The target is a DUF6881 domain-containing protein from Hirschia, possibly a single domain of it, and the binder was a 79-residue minibinder.

Target: MSAKYLRVMWHDTLPDEPMELYYEIQPTKCVTRMIEIFDDGIPYADSLEIALRRYPPPANKSCLCDGIFPSSDAYDILFQTSDFSYNEISKSQFDKLFMRANIKN

Starting binder: MKLFTEEEMRERRRERRENGISFGFNFDQLVSALKILREKVGEKNKEELDKKEKILIRQAMYDDDEEGLEEKLEEILKL

The two are predicted to dock like this:
Amino acid sequence: MSAKYLRVMWHDTLPDEPMELYYEIQPTKCVTRMIEIFDDGIPYADSLEIALRRYPPPANKSCLCDGIFPSSDAYDILFQTSDFSYNEISKSQFDKLFMRANIKN
Amino acid sequence: MKLFTEEEMRERRRERRENGISFGFNFDQLVSALKILREKVGEKNKEELDKKEKILIRQAMYDDDEEGLEEKLEEILKL
């Protein structure tokens, strides 16, 4: 079992909303890395490692999203509204973008 | 009264972006609310459904209160 990489487009975004969101989703449905791109076109990256610096022990952060990422049936409901569209991408595509992204603090 | 105003949502969006907070979804609650919205509005009423889905998604994304989404859904259905 390996991670899944999802590219999400958010259509008709408002100021300060990300236009693109990228998720690294583990087989457990935990999101371990993500990327957001805002209207300035600059990718901003986050990971569990980075989040642990923001929330060091004894805080116990095990997932970037609040709860687990939904199964495909559930996220089809959410991400196929007119607001969102999505497609799967490769790890290589995700990694290239992640390496160029600004690190969230 | 239960829906965030445009000003409140703008402030929450700015704070999240400025503080580097990742956009997380409360997926279970949002998916449940979307199912109810579609049932009540009807899938045939696409224009009304699209409008209300856009409102619901944003209200859910910026709401820290787990129980508030049901009340927000009721307000959205009245719109």

The site on the target combined an acidic stretch (D16, E17, D39, D40), strand residues including W10 and L21, a hydrophobic patch (F69, P70, I77, L78) and a loop around D83. All structures and binding effects here were computed rather than measured, and could be mistaken. Each design was compared with the reference, meaning the best so far.

M61A left the binder's predicted hold on the target as it was. In helix 3, alanine still met target W10, as methionine had, suggesting that a long side chain was optional. The starting binder remained the reference.

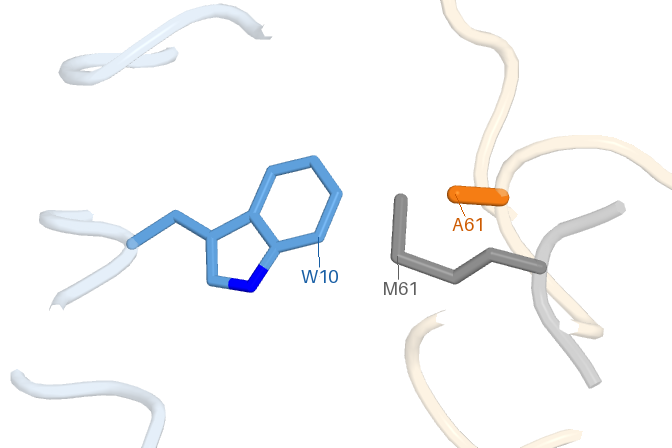
M61A beside target W10, with the old side chain gray, the new one orange and target residues blue. The close-ups each come from a single predicted structure, whose polar contacts are dashed; the text goes by what most predictions agree on, which may be fewer bonds.

E53N had no appreciable effect on predicted binding. Both side chains rested against target T81 from helix 3, so the charge seemed dispensable, although binder R38 lost its hydrogen bond to the target's I77 backbone.

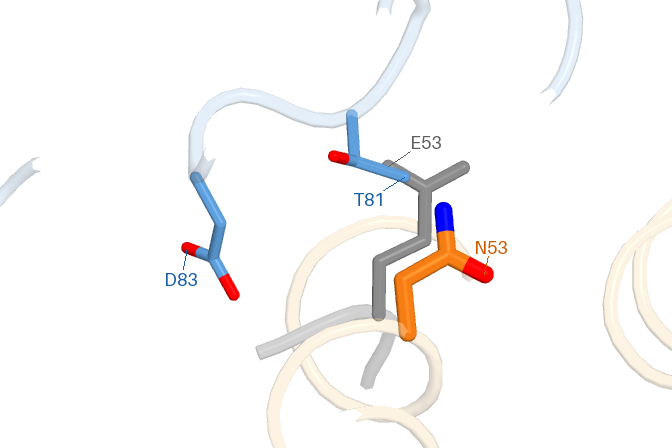
E53N with target T81 and D83.

With F27Y+Q59Y, predicted binding improved. In helix 2, tyrosine kept phenylalanine's contacts with target F69, P70 and L78, and binder V31 now also reached L78. Position 59, in helix 3, had no lasting contact either way. That made position 27 the likelier contributor, but neither mutation was tested alone. This design became the reference.

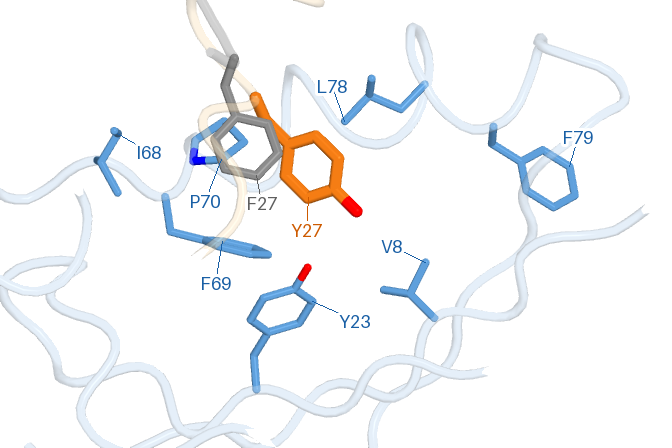
F27Y with target residues including Y23, F69, P70 and L78.

The R13P variant was predicted to bind far more weakly than the reference. From helix 1, arginine had lain against target L14, D16 and E17 and hydrogen-bonded to the P15 backbone. Proline kept none of this and may also have distorted the helix. Binder R17 lost its salt bridge to target D16 too.

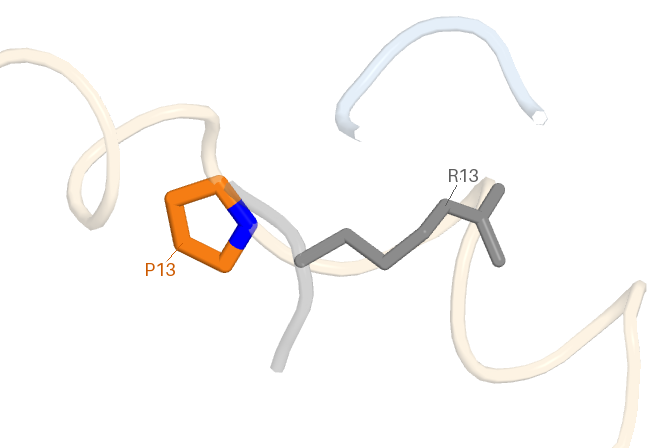
R13P, with the old binder laid onto the new pose.

G24D made the binder less sticky toward the target in the model. This loop glycine had only grazed target Y23 and C63. Aspartate reached target C65 and D66 and hydrogen-bonded to the D66 backbone, but also put two negative charges together. Repulsion, or the loss of glycine's flexibility, may have outweighed the new contacts.

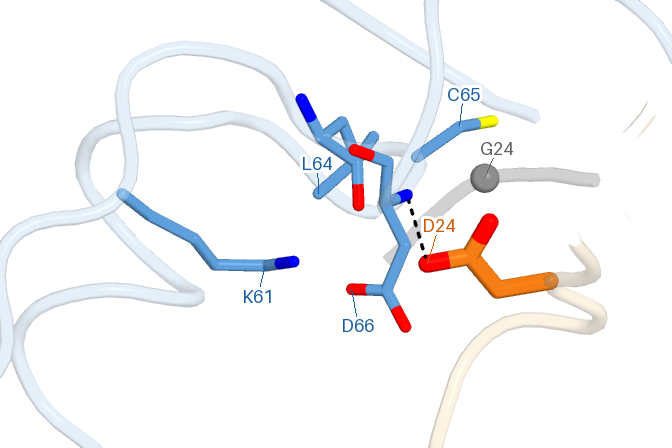
G24D with target K61, L64, C65 and D66, the old binder laid onto the new pose.

R16H+M61W loosened the predicted hold. Position 16, in helix 1, had no persistent contact before or after. Tryptophan at 61 kept target W10 and added L21, while binder V31 lost target L78. Bulk at 61 might have shifted the fit, but the two mutations could not be separated.

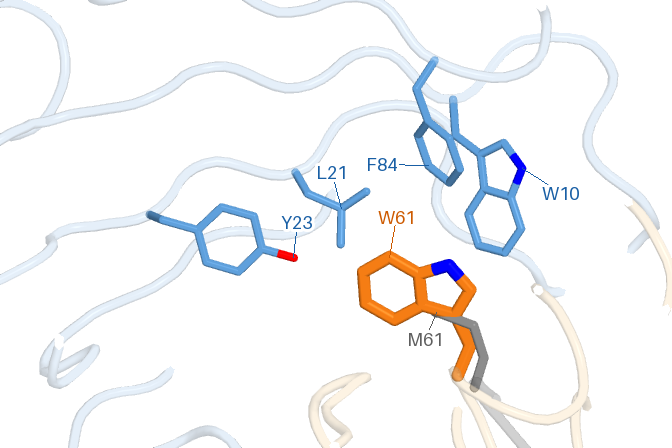
M61W with target W10, L21, Y23 and F84.

The computed effect of R17N was unfavorable. This helix 1 arginine had leaned on target D16 and F38 and formed salt bridges with D16, D39 and D40. Asparagine kept F38 and hydrogen-bonded to the D16 backbone, but being short and neutral, it probably covered the patch less well.

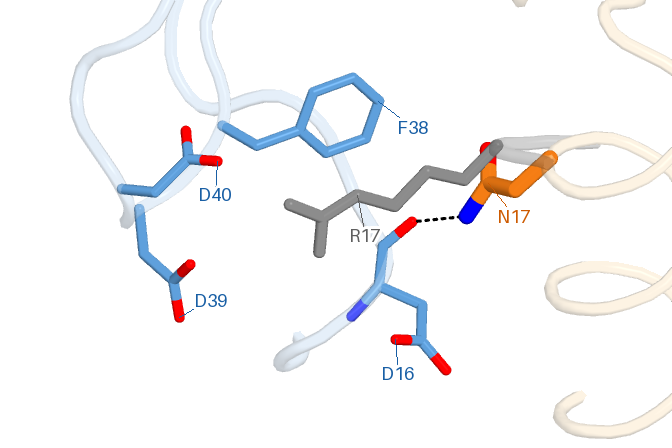
R17N with target D16, F38, D39 and D40.

After R38H+K54E, predicted binding deteriorated sharply. Binder R38, in helix 2, had hydrogen-bonded to the target's I77 backbone, and K54, in helix 3, had sat against target D83. The variant could not be placed reliably, so its contacts were unknown. Histidine's shorter reach and an acid facing D83 were both plausible causes.

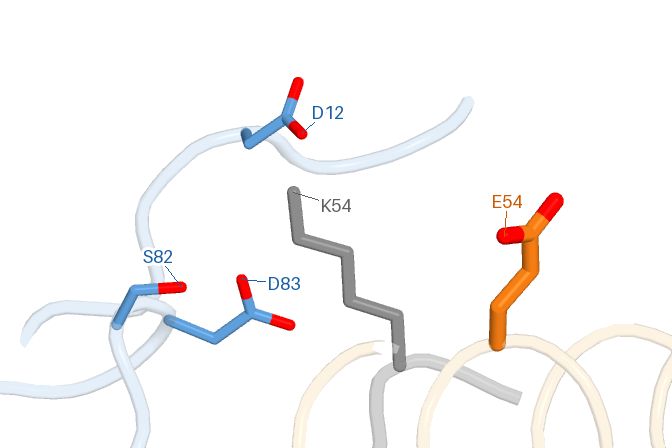
K54E with target D12, S82 and D83, the variant laid onto the earlier design's pose.

F23Y+D28P and the reference were predicted to bind about equally. In the reference, the loop phenylalanine only brushed target C63, whereas tyrosine met target W10 and P18 and made backbone hydrogen bonds to target Y23 and E36. In helix 2, proline gave up aspartate's faint contact with target I68 and P70. The mutations may have offset each other, or both mattered little.

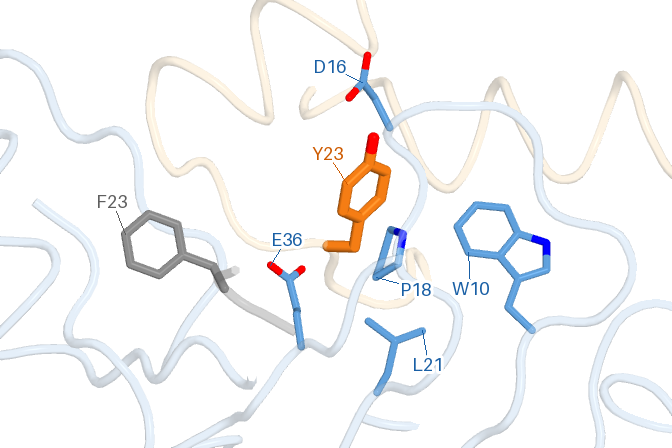
F23Y with target W10, D16, P18, L21 and E36, the old binder laid onto the new pose.

R17A rendered the binder less sticky in the prediction. Alanine scarcely reached target D16, and both the salt bridges and the F38 contact disappeared. As with asparagine, the side chain appeared too small.

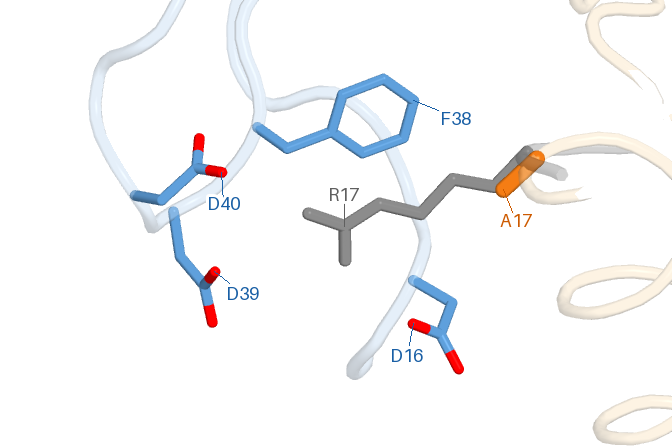
R17A with target D16, F38, D39 and D40.

R17Y left the modelled hold about where it was. Tyrosine lost the salt bridges but still lay against both target D16 and F38, which neither asparagine nor alanine had managed. A large ring covering that surface could apparently stand in for the charge. The reference kept its arginine.

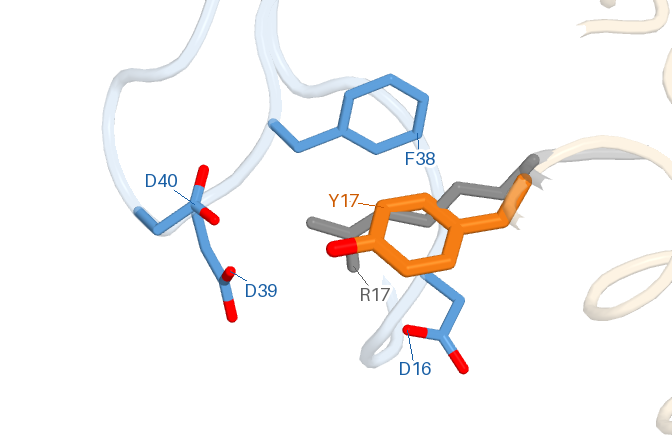
R17Y with target D16, F38, D39 and D40.

R13K had an unfavorable effect on predicted binding. Lysine preserved the charge, the hydrogen bond to the target's P15 backbone and the D16 contact, but lost L14 and E17. Charge alone seemed insufficient, and arginine's broad, flat guanidinium group probably fitted this loop better.

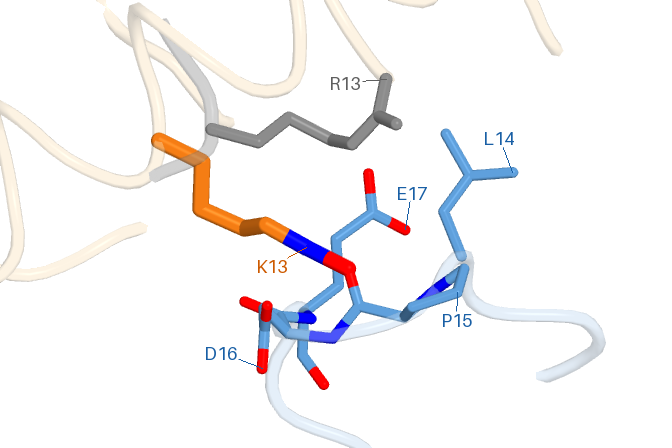
R13K with target L14, P15, D16 and E17.

With G24L+R58W, computed binding fell steeply. Binder G24 had sat lightly against target Y23 and C63, while R58, in helix 3, had contacted target W10 and L14 and formed a salt bridge with E17. No trustworthy arrangement emerged for the variant. Crowding at 24 or losing the arginine could each have contributed.

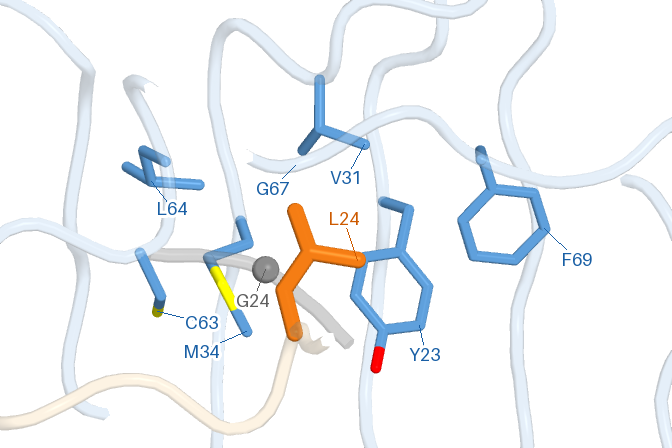
G24L with target residues including Y23, M34, C63 and F69.

The R17E+D50P variant was expected to bind more weakly than the reference. Glutamate at 17 lost all of arginine's contacts, plausibly repelled by the target's aspartates, and binder R13 shifted away from target L14, P15 and E17. Proline at 50 removed a hydrogen bond to target S82 and may have strained helix 3. Their separate shares were unknown.

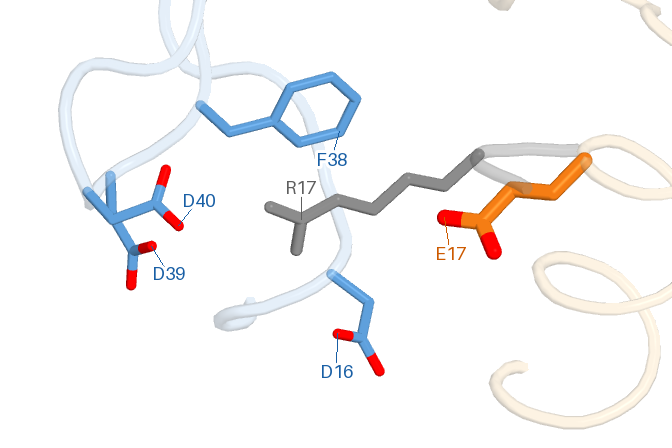
R17E with target D16, F38, D39 and D40.

F23W made the binder neither more nor less sticky in the model. Where phenylalanine had hardly engaged, tryptophan met target W10, E17, P18 and E36, with a backbone hydrogen bond to E36. However, binder R58 lost target W10 and D50 lost target S82, so contacts may simply have been traded.

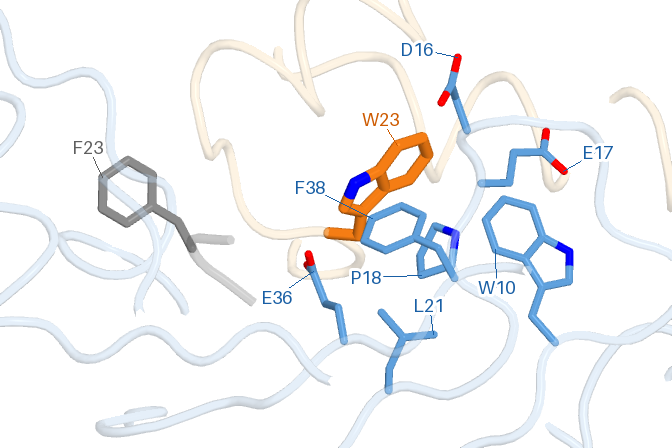
F23W with target residues including W10, E17, P18 and E36, the old binder laid onto the new pose.

E53S+R58I greatly loosened the predicted hold. Serine at 53 rested on target T81, which glutamate had only skimmed in the reference. Isoleucine at 58 lost target W10, L14 and the E17 salt bridge, and the hydrogen bonds from binder R38 and D50 also vanished. Since position 53 had tolerated asparagine, R58I was the stronger suspect, though it was not isolated.

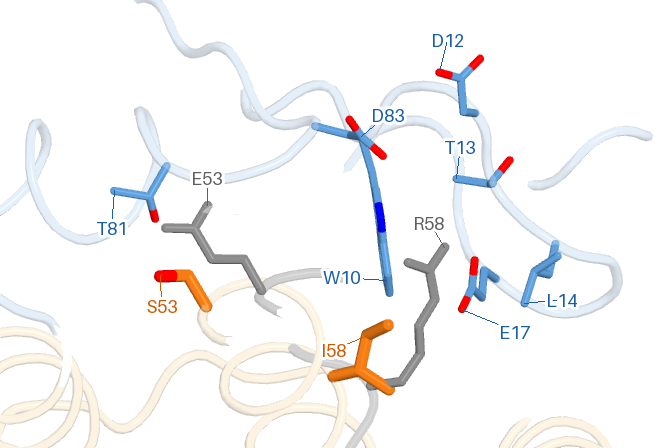
E53S+R58I with target residues including W10, L14, E17 and T81.

D50E had a favorable effect on predicted binding. Aspartate had hydrogen-bonded to target S82 but sat near the like charge of D83. Glutamate only grazed S82 and no longer lay close to D83. Elsewhere, binder M61 gained target L21 and K35 lost target I77. Reduced repulsion was a possible reason, though that charge pairing had also disappeared with F23W without benefit, so the contacts did not settle it. This mutation was kept.

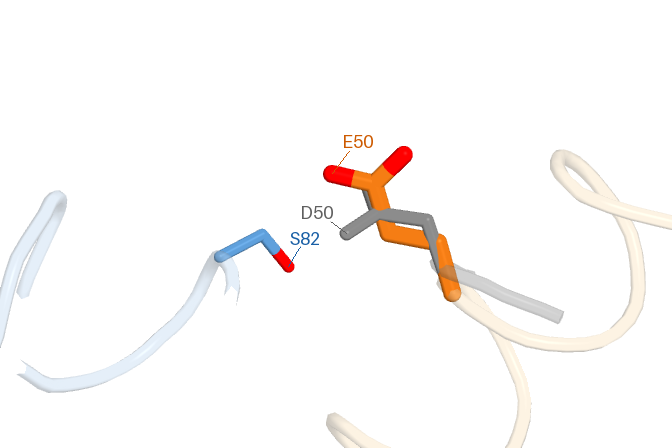
D50E beside target S82.

The best design overall was therefore F27Y+Q59Y+D50E, predicted to bind far better than the start. In its confidently modelled interface, binder Y27 also hydrogen-bonded to target Y23 and contacted F79.

Final binder: MKLFTEEEMRERRRERRENGISFGFNYDQLVSALKILREKVGEKNKEELEKKEKILIRYAMYDDDEEGLEEKLEEILKL

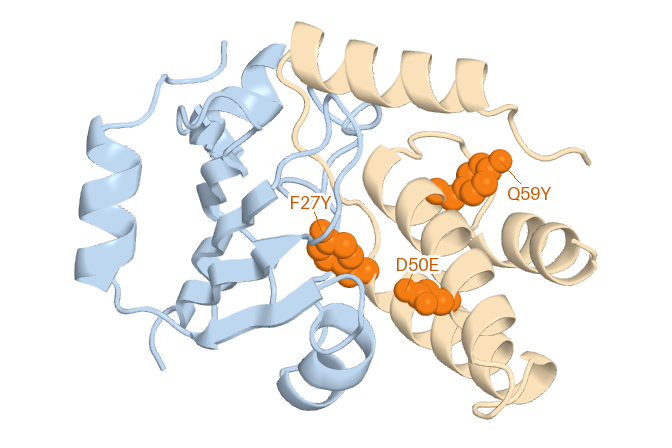
The final complex, with the target pale blue, the binder pale orange and side chains that differ from the start as orange spheres.

For this target, the predictions favored long, broad side chains against the acidic stretch: arginine at binder position 13, arginine or tyrosine at 17, and probably arginine at 58 to span target W10, L14 and E17. The hydrophobic patch was covered by binder Y27, L30, V31 and L34, although tyrosine's advantage was seen only alongside Q59Y. The predictions also favored glutamate over aspartate at 50, keeping glycine at 24, and retaining R38 and K54, which were only changed together. Binder position 23 accepted other aromatics, 53 asparagine and 61 alanine, all without predicted gain. The changes to avoid were proline or lysine at 13, small residues at 17, and new acids beside the target's own, as at 24 and probably 17 and 54.